Q: The target is small ribosomal subunit protein bS6 from Cytophagales: MNHYETVFILNPVLAEEQSKDAVEKFVKVLAKANATVVNTEHWGLKKMAYPIQNKSTGYYNLIEFTAAPEVVSTLETEFRRDESVMRFLTVAQDKHFQEYAERRRNGEFNRAKEAPKERKRNEKAAI

The starting minibinder is: GYIEWTPAIMRDILMYAVDIIYVARRGGPPEKVTTENEDGIEVSMSLKEKVSENKLILDVEIIDKDGNEYLYEITLIRDEKTGVWTLYKRYLN

Predicted starting complex, target first:
């Protein structure tokens, strides 16, 4: 089971209640495919960075879920079938170990003031 | 220096990633995009390189409330079988 986040943008002509109903539809698609929905976020009506087809705004939404990889194609097929979905992006997140390791490589600068002095001078091959 | 990515910063990055990927994959030249200043933090993103239809490299600039700049590189890789993107970040300054 992998951890995924999907961002999708809904047509701004929808009423706010209709946009929430659409999100609930995709939550049900995921549940029916044996995914576990971890979180949903309604980011509201936002300006799109690059408007297409005379639309400059849309309702941005996030669903965070865990699933087998094949579930993502099921979800994205349902996105393509829904005329109210203008754009979508599904991102895999690293498992907790790899996410943790990546954060440690980046996070050493967050804590450099308190966690002194890993000098690796002797391990570098001075040329 | 770098800044820890908050949920708000990650949201801004994902918002613009979906748009940049859309334009880049349709052959248009994506322009630099800058988010609205939410919480006093500014996020700007642009396409650095389209390596392939399934690999993009983005530049990210984050400016905090005090005007400090933080530069990152994001590599986006798409799995052709699933359509799933993986995001890797690396700080630059």
């Amino acid at each position: 089971m992998n951890h995924y986040e999907t961002v999708f943008i809904l047509n701004p002509v929808l009423a706010e209640e209709q946009s929430k109903d659409a999100v609930e539809k995709f939550v049900k698609v995921l549940a029916k495919a044996n995914a576990t929905v971890v979180n949903t976020e309604h980011w509201g009506l936002k300006k799109m960075a690059y408007p297409i087809q005379n639309k400059s705004t849309g309702y941005y939404n996030l669903i965070e879920f865990t699933a087998a990889p094949e579930v993502v194609s099921t979800l994205e097929t349902e996105f393509r079938r829904d005329e109210s979905v203008m754009r979508f992006l599904t991102v895999a997140q690293d498992k907790h170990f790899q996410e943790y390791a990546e954060r440690r490589r980046n996070g050493e600068f967050n804590r450099a003031k308190e966690a002194p002095k890993e000098r690796k001078r002797n391990e570098k091959a001075a040329i | 220096g770098y800044i820890e990515w908050t949920p708000a910063i990650m949201r801004d990055i994902l918002m613009y990633a979906v748009d940049i990927i859309y334009v880049a994959r349709r052959g248009g030249p994506p322009e630099k995009v800058t988010t609205e200043n939410e919480d006093g933090i500014e996020v700007s993103m642009s396409l650095k390189e389209k390596v392939s239809e399934n690999k993009l490299i983005l530049d990210v600039e984050i400016i905090d409330k005090d005007g400090n700049e933080y530069l990152y590189e994001i590599t986006l890789i798409r799995d052709e079988k699933t359509g799933v993107w993986t995001l890797y970040k690396r700080y630059l300054n």

All structures and binding changes here are computed predictions, not measurements.

The first design carries Tyr2Asn, Glu4Gln, Val18Ser and Asp19Ala. What happens?

A: Tyr2 and Glu4 make no lasting contact. In the binder's first helix, Val18 rests on target Arg87, Phe88 and Leu89, while Asp19 hydrogen-bonds to the target's Ala49 backbone and Tyr60 and pairs with Arg87. The design is predicted to bind more weakly. Ser18 keeps only Leu89 and Ala19 merely touches target Tyr50, so lost packing and polar bonds may both matter.

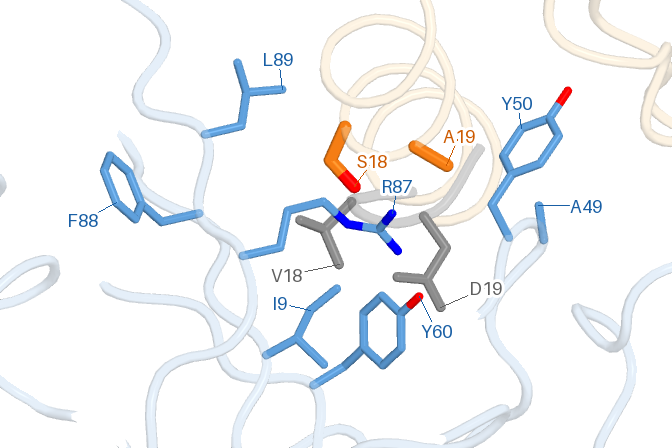
Asp19Ala and Val18Ser near target Ala49, Tyr60 and Arg87, with old side chains gray, new ones orange and target residues blue. Here and below, any dashes link polar atoms that lie close in one sampled model; the text follows the consensus of the predictions, so the two can differ.

Q: What about Arg11Pro with Asp19Ile?

A: Arg11, on the same helix, lies against target Trp43, and Asp19 makes those polar bonds. The pair is expected to reduce affinity. Pro11 still meets Trp43 but may strain the helix, and isoleucine cannot replace aspartate's bonds.

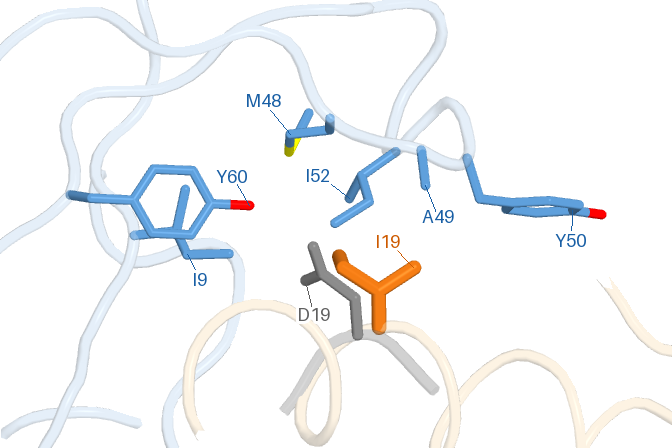
Asp19Ile near target Ala49, Tyr50 and Tyr60, with the old binder overlaid on the new pose.

Q: And Leu14Ala with Asp19Trp?

A: Leu14 covers target Val7, and Asp19 bonds as before. This is a much poorer predicted binder. Ala14 trades Val7 for Trp43, and Trp19 only leans on target Tyr50, perhaps too bulky for aspartate's place. The starting sequence remains the working design.

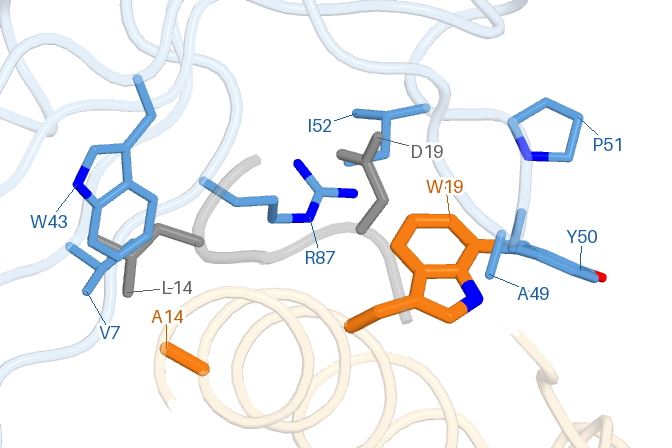
Asp19Trp and Leu14Ala near target Val7, Trp43 and Tyr50.

Q: How do Tyr22Leu and Thr82Met fare?

A: Helical Tyr22 contacts target Ile52 and Arg87, while Thr82, in a loop, grazes the target helix around Pro69. The change is predicted to be very damaging. Leu22 keeps only Arg87, and Met82 settles on Pro69. A ring may suit arginine's flat group better, though neither mutation is isolated.

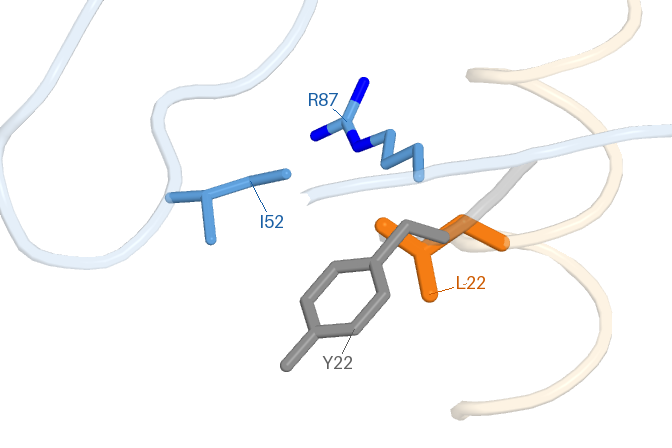
Tyr22Leu beside target Ile52 and Arg87.

Q: What do Met15Arg and Asp19Glu do?

A: Met15 lies across target Trp43, Lys46 and Tyr60, a helical turn from Asp19 and its bonds. The pair is predicted to bind more tightly and becomes the working design. Arg15 keeps that packing and hydrogen-bonds to the target's Lys47 backbone, despite Lys46's like charge. Glu19 gives up the Arg87 salt bridge but bonds to Tyr60 and the backbones of both Ala49 and Tyr50. Longer reach probably helps grip this target loop.

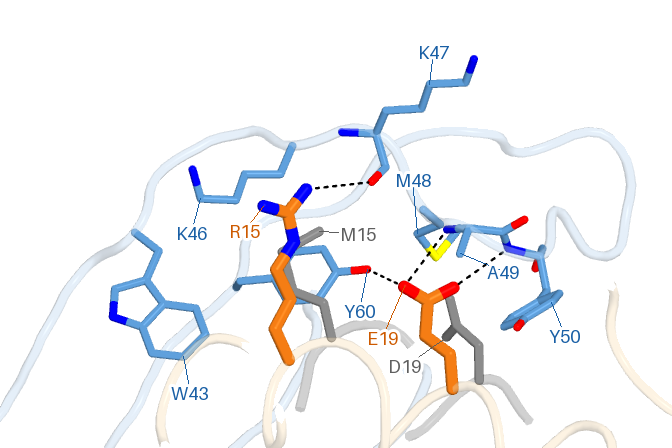
Asp19Glu and Met15Arg near target Lys47, Ala49, Tyr50 and Tyr60.

Q: What follows from Leu14Phe and Glu19Tyr?

A: Leu14 now touches target Glu5, Val7 and Val91, and Glu19 holds the loop. These mutations are computed to be strongly unfavorable. Phe14 swaps Val91 for Trp43. Tyr19 lies on the loop without glutamate's hydrogen bonds, a likely cost.

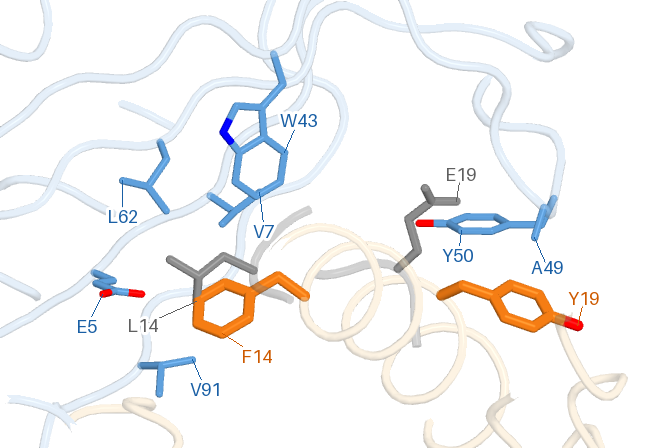
Glu19Tyr and Leu14Phe near target Val7, Trp43, Ala49 and Tyr50.

Q: And Glu4Phe with Arg15Tyr?

A: Glu4, in a loop, now touches target Tyr100 and pairs with Arg104, while Arg15 bonds to target Lys47. Weaker binding is predicted. Tyr15 preserves arginine's packing and backbone bond, so the salt bridge that Phe4 forfeits may be responsible.

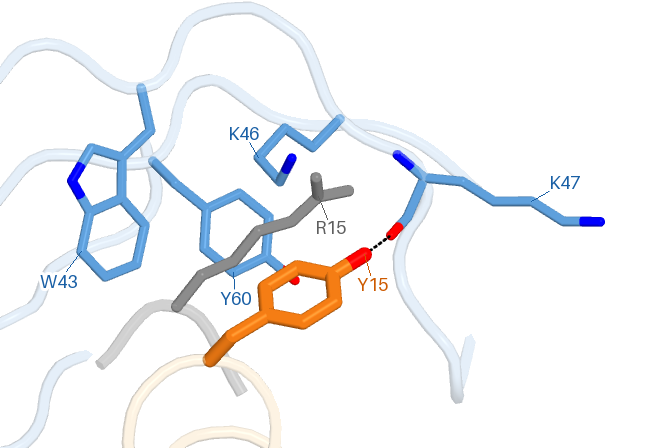
Arg15Tyr among target Trp43, Lys46, Lys47 and Tyr60.

Q: What about Tyr2Pro and Leu76Ala?

A: Tyr2, in a loop, and Leu76, in a strand, make no sustained target contact. The result is a better predicted binder and becomes the working design. Neither replacement touches the target, so any effect is presumably indirect. The binder shifts, bringing its Glu4, Pro7 and Met10 against target Arg103, Phe109 and Tyr100.

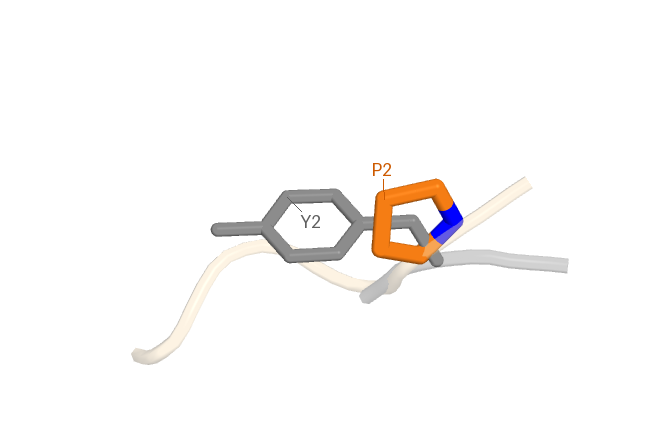
Tyr2Pro, with the old binder overlaid on the new pose and no target residue near enough to draw.

Q: How do Arg15Leu and Glu19Ile compare?

A: Arg15 and Glu19 both hydrogen-bond to the backbone of the target loop. Replacing them is expected to reduce affinity sharply. Leu15 and Ile19 still pack nearby but make none of those bonds, suggesting that hydrophobic contact is not enough.

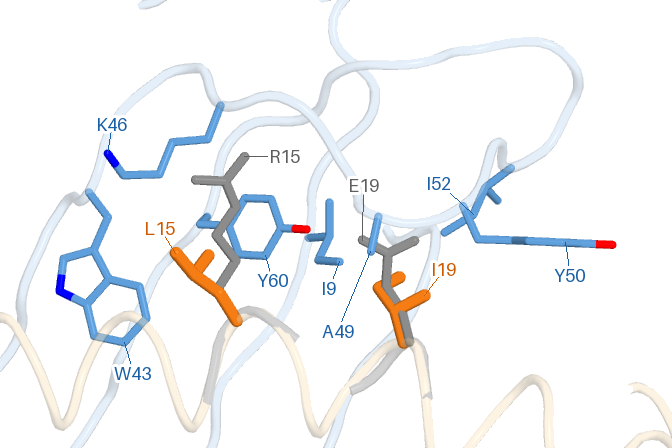
Glu19Ile and Arg15Leu near target Lys46, Tyr50 and Tyr60, with the old binder overlaid on the new pose.

Q: What of Tyr22His with Lys32Pro?

A: Tyr22 rests on target Arg87, and Lys32 is in a loop clear of the target. The pair is predicted to be tolerated, without gain, and is not kept. His22 maintains the contact, so a smaller ring seems sufficient.

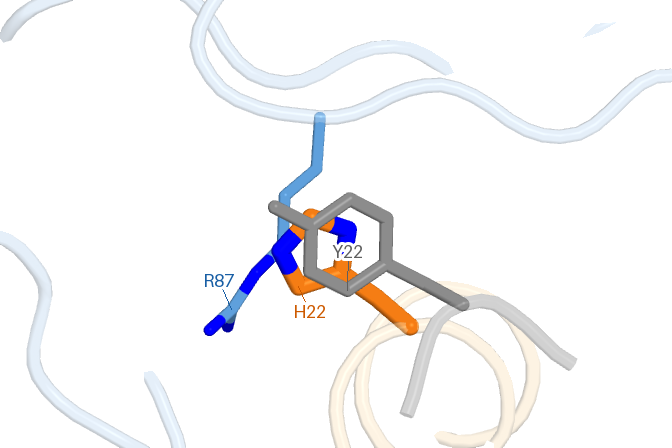
Tyr22His beside target Arg87.

Q: And Arg15Asn, Ile20Ala, Gly40Asn and Leu71Met?

A: Arg15 bonds to target Lys47, Ile20 brushes target Tyr50, and the other two, in strands, make no contact. Predicted binding is far weaker. Asn15 touches target Trp43 and Tyr60 but seems too short to reach Lys47. Ala20 and Glu19 both lose Tyr50, so the cause may be shared.

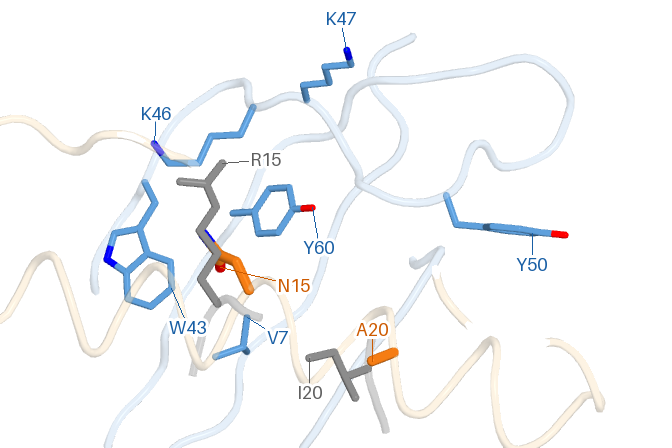
Arg15Asn and Ile20Ala near target Trp43, Lys47, Tyr50 and Tyr60.

Q: What comes of Ala17Leu, Tyr22His, Val84Ala and Tyr88Ser?

A: Ala17 grazes target Leu89, and Tyr22 meets Arg87. In the binder's last strand, Val84 touches target Tyr4, Val72 and Ala92, while Tyr88 makes no contact. The set is expected to enhance affinity and becomes the working design. His22 adds a hydrogen bond to Arg87. Ala84 loses Ala92, but its smaller size may let binder Thr82 approach, as it now bonds backbone to backbone with target Ser73. No single mutation can take the credit.

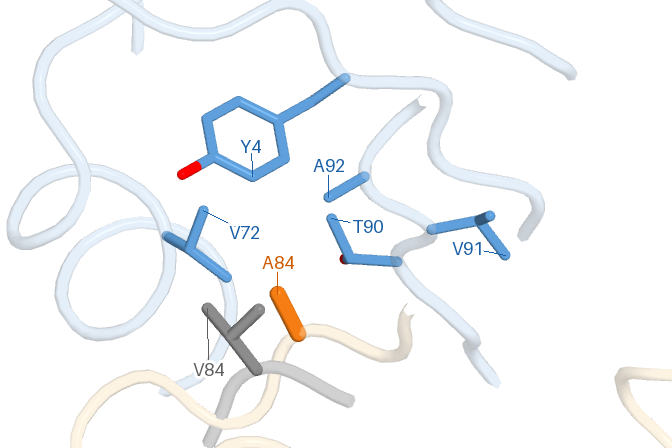
Val84Ala near target Tyr4, Val72 and Ala92.

Q: What about Glu19Gln, Ile20Leu, Tyr91Arg and Asn93Asp?

A: Glu19 bonds to the target loop and Tyr60, Ile20 rests on target Tyr50, and the other two make no contact. The combination is computed to be unfavorable. Gln19 keeps the backbone bonds but loses Tyr60, hinting that a carboxylate matters, though Leu20 also pulls back from Tyr50.

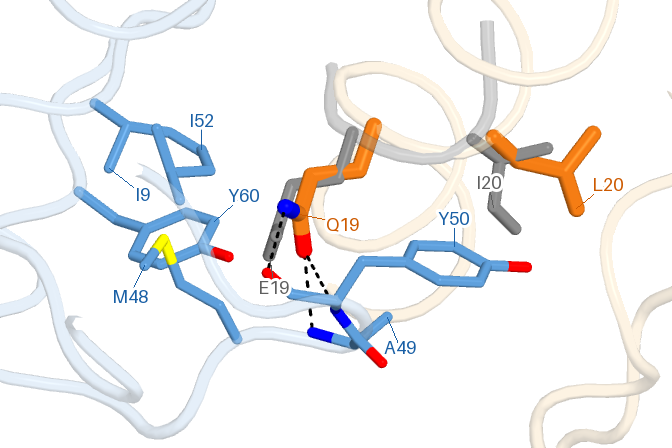
Glu19Gln and Ile20Leu near target Ala49, Tyr50 and Tyr60.

Q: And Leu14Lys, Val18Ile, Pro30Ile and Tyr91Glu?

A: Leu14 and Val18 cover the target's sheet around Val7, Pro30 in a loop meets target Tyr50, and Tyr91 is free. This is a poorer predicted binder. Ile18 keeps valine's contacts, but Ile30 only skims Tyr50, and Lys14 leaves Val7 to pair with target Glu5. That salt bridge may not repay the lost packing.

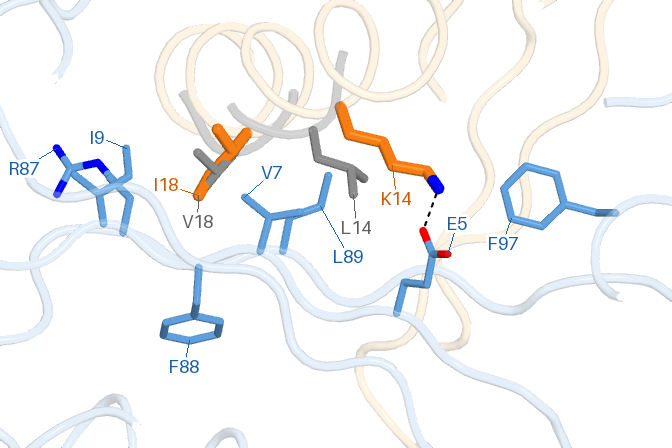
Val18Ile and Leu14Lys near target Glu5, Val7 and Leu89.

Q: How do Ile20Val and Lys32Pro fare?

A: Ile20 touches target Tyr50, and Lys32 has no partner. Predicted affinity is essentially unchanged, so the working design stays. Val20 still reaches Tyr50, apparently making the extra methyl dispensable.

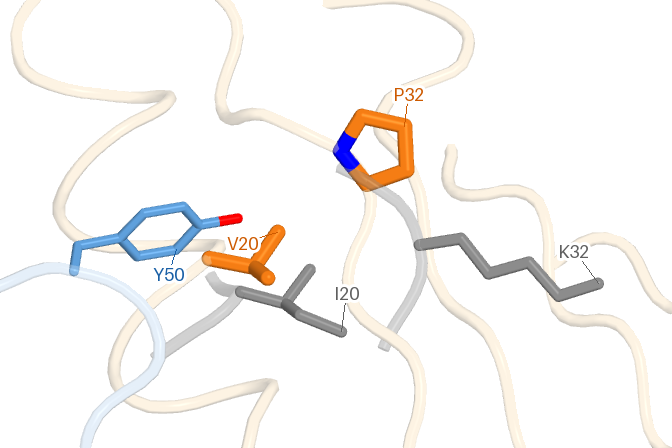
Ile20Val and Lys32Pro with target Tyr50.

Q: What about Leu14Phe, Val33Ala, Tyr70Glu and Leu87Gln?

A: Leu14 sits on target Val7. In the binder's strands, Val33 meets target Ala49 and Tyr50, Leu87 meets target Val91, and Tyr70 has no partner. The design is predicted to bind more weakly. Phe14 and Gln87 keep those contacts, but Ala33 loses Ala49 and binder Thr82 loses its bond to target Ser73. Either loss could contribute.

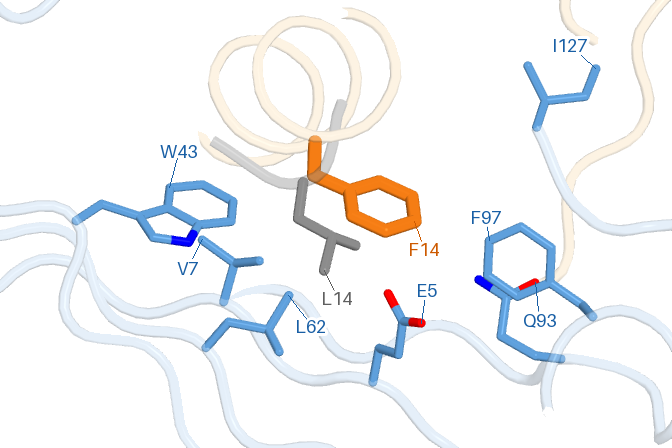
Leu14Phe near target Glu5, Val7 and Trp43.

Q: Which design is best overall?

A: It combines Tyr2Pro, Met15Arg, Ala17Leu, Asp19Glu, Tyr22His, Leu76Ala, Val84Ala and Tyr88Ser, and is predicted to bind far more tightly than the start: GPIEWTPAIMRDILRYLVEIIHVARRGGPPEKVTTENEDGIEVSMSLKEKVSENKLILDVEIIDKDGNEYLYEITAIRDEKTGAWTLSKRYLN

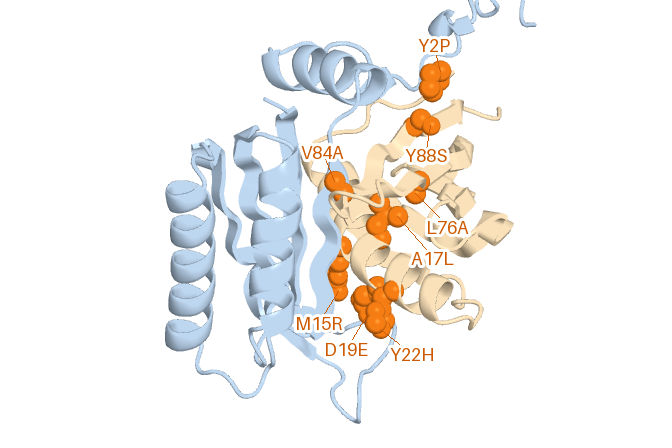
The final complex, with the target pale blue, the binder pale orange and side chains that differ from the start as orange spheres.

Q: What does this target want from a binder?

A: The predictions favor a helix that hydrogen-bonds to the target loop from Lys47 to Tyr50. Glutamate at binder position 19 reaches both that backbone and Tyr60, while a long donor such as arginine suits position 15. They also favor leucine at 14 and valine at 18 over the target's sheet, and a ring at 22 against target Arg87.

In the binder's last strand, Trp85 pairs its backbone with target Thr90 and Ala92, and alanine fits at 84. The predictions argue against nonpolar or aromatic residues at 19, shorter side chains at 15, and replacing Leu14. Since mutations always come in groups, these preferences are inferences.